# A minibinder against a polymerase beta nucleotidyltransferase domain-containing protein

Target sequence: MCFPRTSWPCGRRCRSSECTEMRRGELYRLARQVAEVLKDDYHVKRVFLIGSVAKGRIHDGSDIDIVVEGLAPELYIRALAQIYDILPPGVELNLIPFEDAFESLREKTLREGIVLYGGTPGRN

Starting binder, 67 residues: SMTDAMARRLVDLIRYNPGVSMRELRKIAYDFIKKAERNASPGDVARYRRELRAAWVLKIQERALNN

This is the structural model for those sequences.
């Protein structure tokens, strides 16, 4: 007799690996939309995706980690606000200027980052 | 000035307050800058932008490195 007495399972049920993959795809698409904003409105040089979304190891609290090269420092707060206006509620994004990043983070970005903009366009 | 005091408090909130979400802090920082653009000198506004950016970027880098 565990049905009526248990509080609802949907808020606490484990998500399937299939659901996790759909979630990653959504975060990746949002990251590409953000890269377009940075390209089109802020004329940046390169945009990288790093962290759990880039690695495919996401969970419910995963952030989108973007490293941007060539964003004018005086526009940082404005760009951050504009980006958050396009993100759904519950989605968090970290916007990290490459020029201000710790050396270890810059090295990690160049080594492991997915280039969203500023690389040679590839055909699949 | 009162604008300087507010900028300092916002920097402190970004750096030291785990209780306010970064989404909320980003909105507060943006609204502060928009208000400062109307009410403070261009030099002061430039300084506020630099200070808020520096605090923000330091915070998120620490989070990114610590995962």
């Amino acid at each position: 007799m565990c049905f009526p007495r248990t509080s609802w399972p949907c808020g606490r049920r484990c998500r399937s690996s299939e659901c996790t993959e759909m979630r990653r795809g959504e975060l990746y698409r949002l990251a590409r939309q953000v890269a377009e904003v940075l390209k089109d409105d802020y004329h940046v040089k390169r945009v990288f995706l790093i962290g759990s979304v880039a690695k495919g190891r996401i969970h419910d609290g995963s952030d989108i980690d973007i490293v941007v090269e060539g964003l004018a420092p005086e526009l940082y707060i404005r760009a951050l606000a504009q980006i958050y206006d396009i993100l759904p509620p519950g989605v968090e994004l970290n916007l990290i200027p490459f020029e201000d990043a710790f050396e270890s983070l810059r090295e990690k970005t160049l080594r492991e980052g997915i280039v969203l903009y500023g690389g040679t366009p590839g055909r699949n | 000035s009162m604008t300087d005091a507010m900028a300092r408090r916002l920097v402190d909130l970004i750096r030291y307050n785990p209780g306010v979400s970064m989404r909320e802090l980003r909105k507060i920082a943006y609204d502060f800058i928009k208000k400062a653009e109307r009410n403070a000198s261009p030099g002061d506004v430039a300084r506020y932008r630099r200070e808020l950016r520096a605090a923000w970027v330091l915070k998120i880098q620490e989070r990114a490195l610590n995962n």

The site on this nucleotidyltransferase domain-containing protein comprised a helix (Pro73 to Tyr84), the loop after it, a strand (Glu92 to Pro97) with Asp63 and Asp65 nearby, and a patch around Phe102. The binder faced it with its second and third helices.

All structures and outcomes here were model predictions, not experimental results. Each design was made from, and compared with, the best so far, called the parent. Changes always refer to binder residues.

## The target's helix and adjoining loop

Arg23Leu with Leu65His was predicted to be strongly detrimental to binding, relative to the starting parent. Binder Arg23 had hydrogen-bonded to the target backbone at Pro88 and Val91 and paired with Glu92. Leucine, lacking side-chain donors, kept only the packing against target Tyr84. His65 lost target Phe102 and Leu105, so either change could have been responsible.

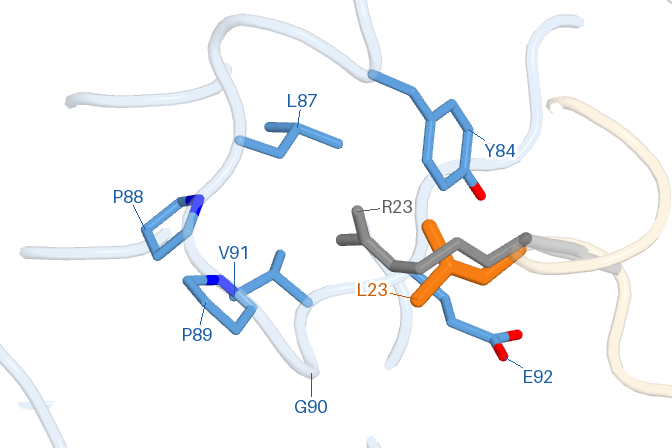
Arg23Leu near target Tyr84, Pro88, Val91 and Glu92, with the old side chain gray, the new one orange and target residues blue. The close-ups each come from a single predicted structure, whose polar contacts are dashed; a bond that most other predictions lack is treated as absent in the text.

The computed effect of Arg26His, Tyr30Glu, Arg49Met and Leu65Val on binding was a large reduction. Glu30 gave up tyrosine's contacts with target Ile77 and Arg78 and sat near target Asp85, suggesting charge repulsion. Val65 lost target Leu105, while the other two positions kept their partners.

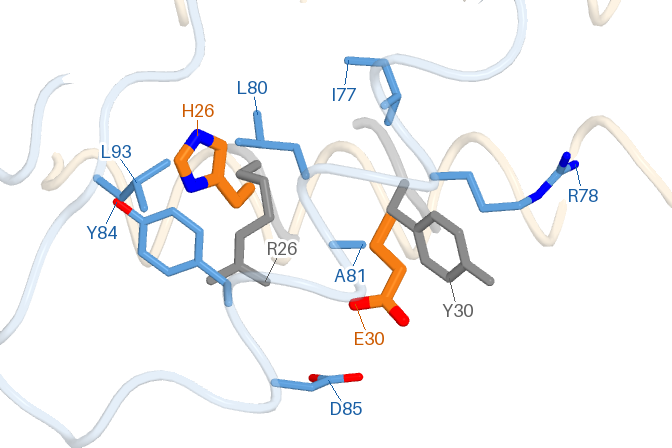
Arg26His and Tyr30Glu beside target Ile77, Ala81, Tyr84 and Asp85.

The design with Leu52Phe, Arg53Lys, Val57Ala and Arg63Lys behaved in the model as a severely compromised binder. Both lysines kept their salt bridges, and Phe52 rested against target Ile77. However, Lys53 lost a hydrogen bond to the target's Pro73 backbone, and Ala57 lost valine's packing against target Tyr76 and Pro97, possibly leaving a gap.

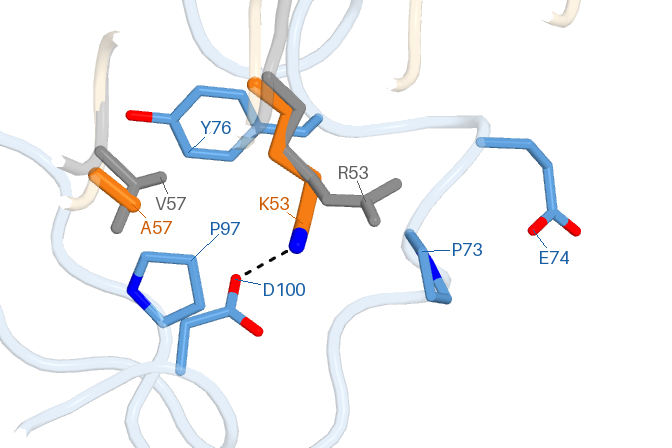
Arg53Lys and Val57Ala with target Pro73, Tyr76, Pro97 and Asp100.

Arg49Tyr with Arg63His was expected to leave the binder much less able to bind. Tyr49 added target Ile77 to its contact with Glu74, while His63 lost the salt bridge to target Asp63. The costs of the two changes could not be separated.

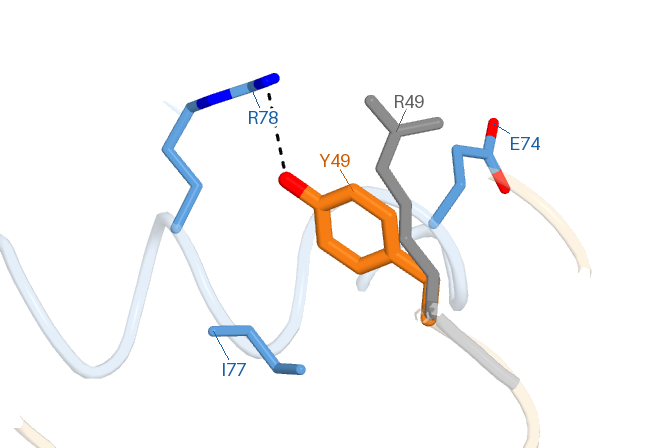
Arg49Tyr beside target Glu74, Ile77 and Arg78.

## The patch around target Asp100 and Phe102

Set against the parent, Arg26Met with Gln61Val showed superior predicted binding. Met26 lay against target Ile77, Leu80 and Ala81, a nonpolar surface that plausibly suited an uncharged side chain. Val61 still touched target Phe102 and Leu105 but lacked glutamine's hydrogen bonds to the target backbone. Both changes were carried forward.

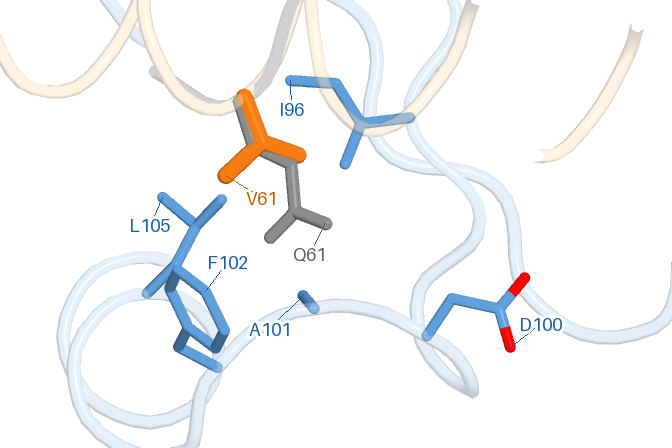
Gln61Val among target Asp100, Ala101, Phe102 and Leu105.

Relative to this new parent, Val57Ala with Arg63Met was predicted to be highly detrimental. The model could not place the binder reliably. In the parent, Val57 had covered target Tyr76 and Pro97, and Arg63 had paired with target Asp63 and Glu92, so the changes removed both bulk and charge.

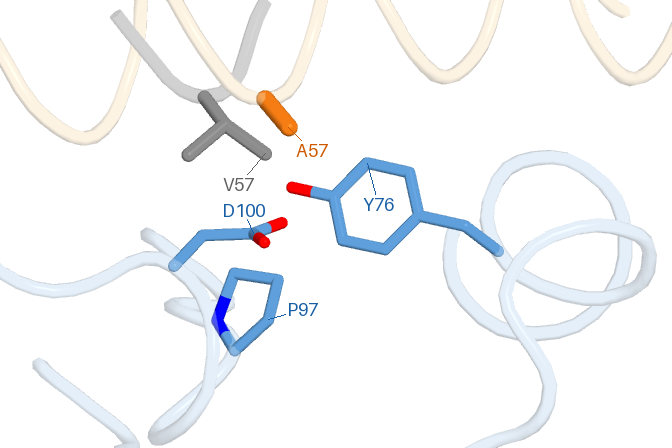
Val57Ala beside target Tyr76, Pro97 and Asp100.

The modelled effect of Met22Glu, Arg53Gln, Ala64Met and Leu65Phe was a steep drop in binding. Gln53 replaced the salt bridge to target Asp100 with a hydrogen bond, and Phe65 lost target Phe102. Met64 gained packing against target Ile50, Asp65, Ile96 and Leu105, but that did not rescue the design.

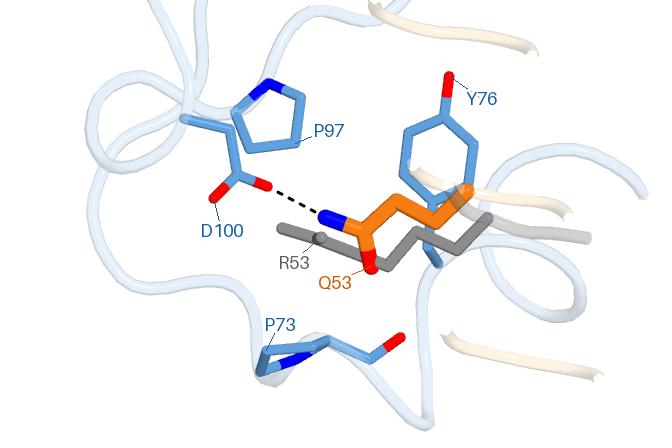
Arg53Gln with target Pro73, Tyr76 and Asp100.

## The target's loop backbone and helix face

The Arg23Ile and Arg49Val design behaved computationally as a much poorer binder. Binder Arg23 had hydrogen-bonded to the target backbone at Tyr84, Leu87, Pro88 and Val91. Carbonyls left unpaired at a helix end suit arginine's several donors, and isoleucine offered only packing. Val49 kept target Glu74, making position 23 the likelier cause.

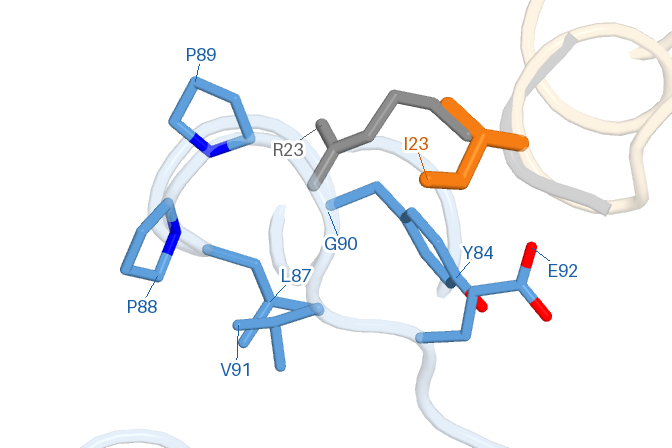
Arg23Ile near target Tyr84, Leu87, Pro88 and Val91.

Arg23Tyr with Arg53Leu was expected to leave the binder far less able to engage the target. No dependable binding arrangement emerged, though the design lacked the arginines that had held the target's loop and Asp100.

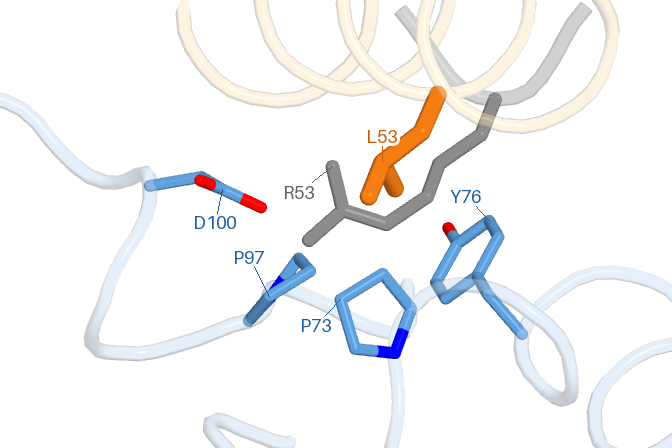
Arg53Leu beside target Pro73, Tyr76 and Asp100.

Compared with the parent, Arg23Ile with Trp56Leu had markedly inferior predicted binding. The loop hydrogen bonds vanished again, and binder Met22 lost target Glu92. Leu56 kept target Tyr76 and exchanged Leu80 for Ile77, seemingly the milder disturbance.

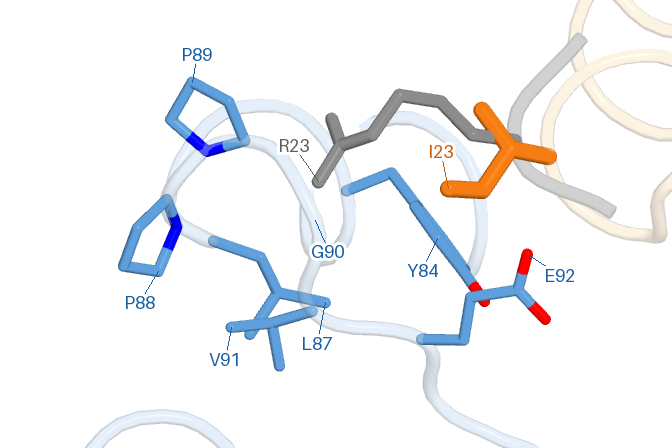
Arg23Ile with target Tyr84, Pro88, Val91 and Glu92.

Met26Tyr with Tyr30Glu was predicted to be very harmful to binding. Tyr26 shifted from target Ile77 and Leu80 toward Tyr84, and Glu30 only grazed target Ala81. The pair probably covered the helix's nonpolar face less well.

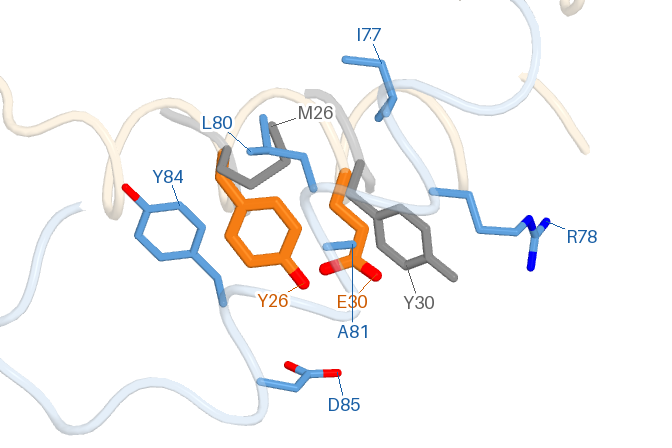
Met26Tyr and Tyr30Glu along target Ile77, Leu80, Ala81 and Tyr84.

## The target's strand and its neighbours

The computed effect of Ile60Ser with Val61Gln was an improvement in binding. The restored Gln61 hydrogen-bonded to the target backbone at Asp100 and Phe102 and nestled among Ile96, Ala101, Phe102 and Leu105. Binder Leu58 also regained target Phe102. These gains may have outweighed the smaller Ser60 touching only target Asn94. This design became the parent.

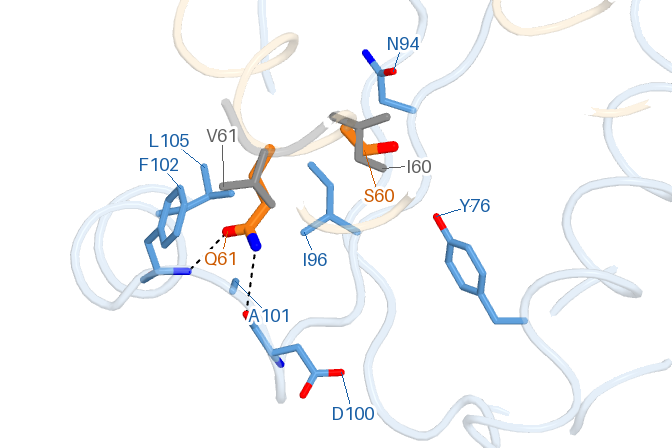
Val61Gln and Ile60Ser with target Asn94, Ile96, Asp100 and Phe102.

With Arg23Glu, Ser60Pro, Gln61Arg and Arg63Glu, the next design behaved in the model as a badly compromised binder. Its placement was too uncertain to assign contacts. Glutamates would be expected to repel the target's carbonyls and acidic side chains, and proline could have disrupted the binder's third helix.

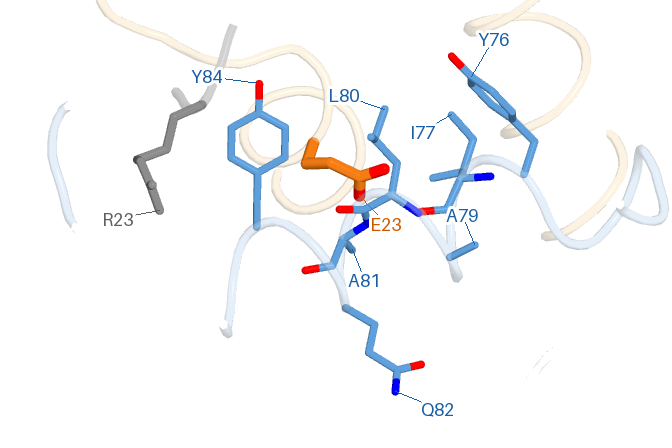
Arg23Glu, laid onto the parent's pose, with target Ile77, Leu80, Ala81 and Tyr84.

Met22Val, Leu52Trp, Ser60Tyr and Arg63His were expected to leave the design much less able to bind. Tyr60 spread across target Asn94, Leu95 and Ile96, and Trp52 reached target Ile77. However, His63 lost its salt bridges, and binder positions 22 and 23 lost backbone hydrogen bonds with target Glu92. Added bulk apparently did not compensate.

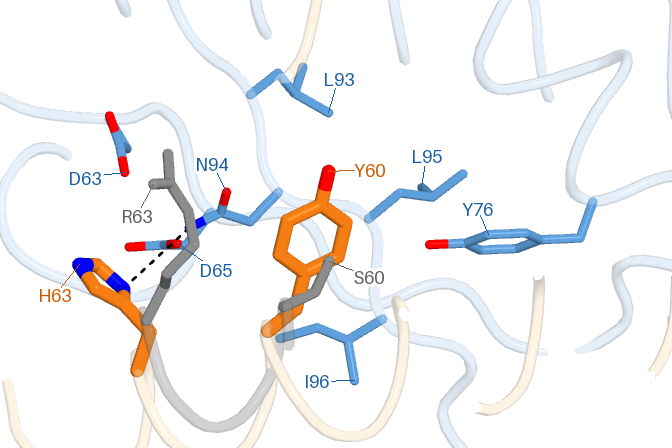
Ser60Tyr and Arg63His near target Asp63, Asn94, Leu95 and Ile96.

Set against the parent, Tyr30Val with Arg63Tyr had practically indistinguishable predicted binding and was not kept. Val30 scarcely reached target Ala81, and Tyr63 leaned on target Asn94 without salt bridges. Positive charge at binder position 63 thus appeared dispensable here.

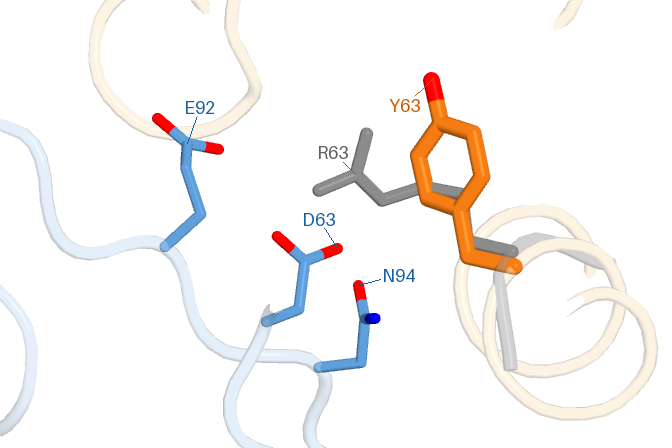
Arg63Tyr beside target Asp63, Glu92 and Asn94.

## The surface around target Tyr76 and Ile77

Met26Val, Ile28Ala, Arg53Lys and Trp56Leu were together predicted to benefit binding, and all were kept. Val26 retained target Leu80, Ala81 and Tyr84, Lys53 preserved the salt bridge to target Asp100, and position 28 made no lasting contact. Binder Leu56, Ala29 and Tyr30 all gained target Ile77, suggesting that smaller side chains allowed a closer fit. Arg53Lys and Trp56Leu had each appeared in much poorer designs, so the credit belonged to the combination.

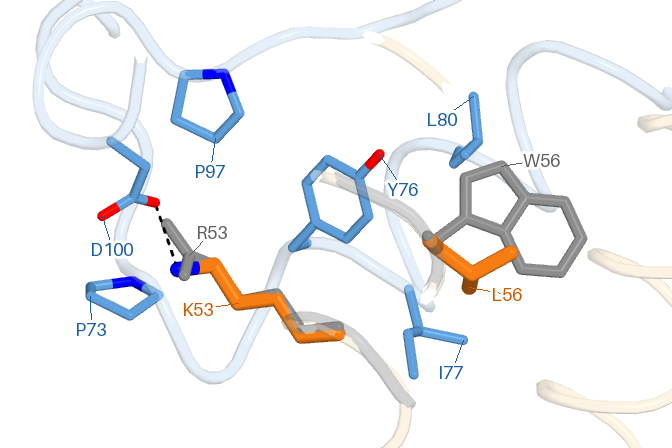
Arg53Lys and Trp56Leu with target Pro73, Tyr76, Ile77 and Asp100.

## The whole interface

That last design was the best overall, with far better predicted binding than the start. It carried Arg26Val, Ile28Ala, Arg53Lys, Trp56Leu and Ile60Ser.

Final binder: SMTDAMARRLVDLIRYNPGVSMRELVKAAYDFIKKAERNASPGDVARYRRELKAALVLKSQERALNN

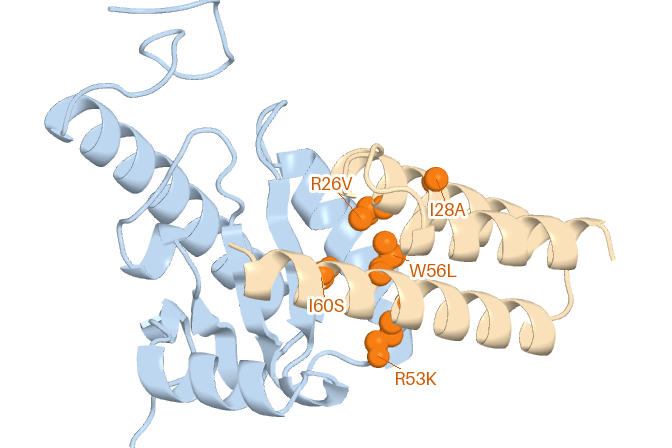
The final complex, with the target pale blue, the binder pale orange and side chains differing from the start as orange spheres.

The predictions favored polar anchors around a nonpolar centre, although no change was tested alone. On the binder, that meant Arg23 against the target's loop backbone, arginine or lysine at 53 opposite target Asp100, and probably Gln61 against the backbone near target Phe102. Between them, modest hydrophobic side chains at 26, 56 and 57 suited the target's helix, while Leu58 and Leu65 covered target Phe102. Binder position 60 accepted serine, and 63 accepted arginine or tyrosine.

The predictions disfavored every design that replaced binder Arg23 or Leu65, neutralised position 53, shortened Val57 to alanine, or put histidine at 63 or glutamate at 30.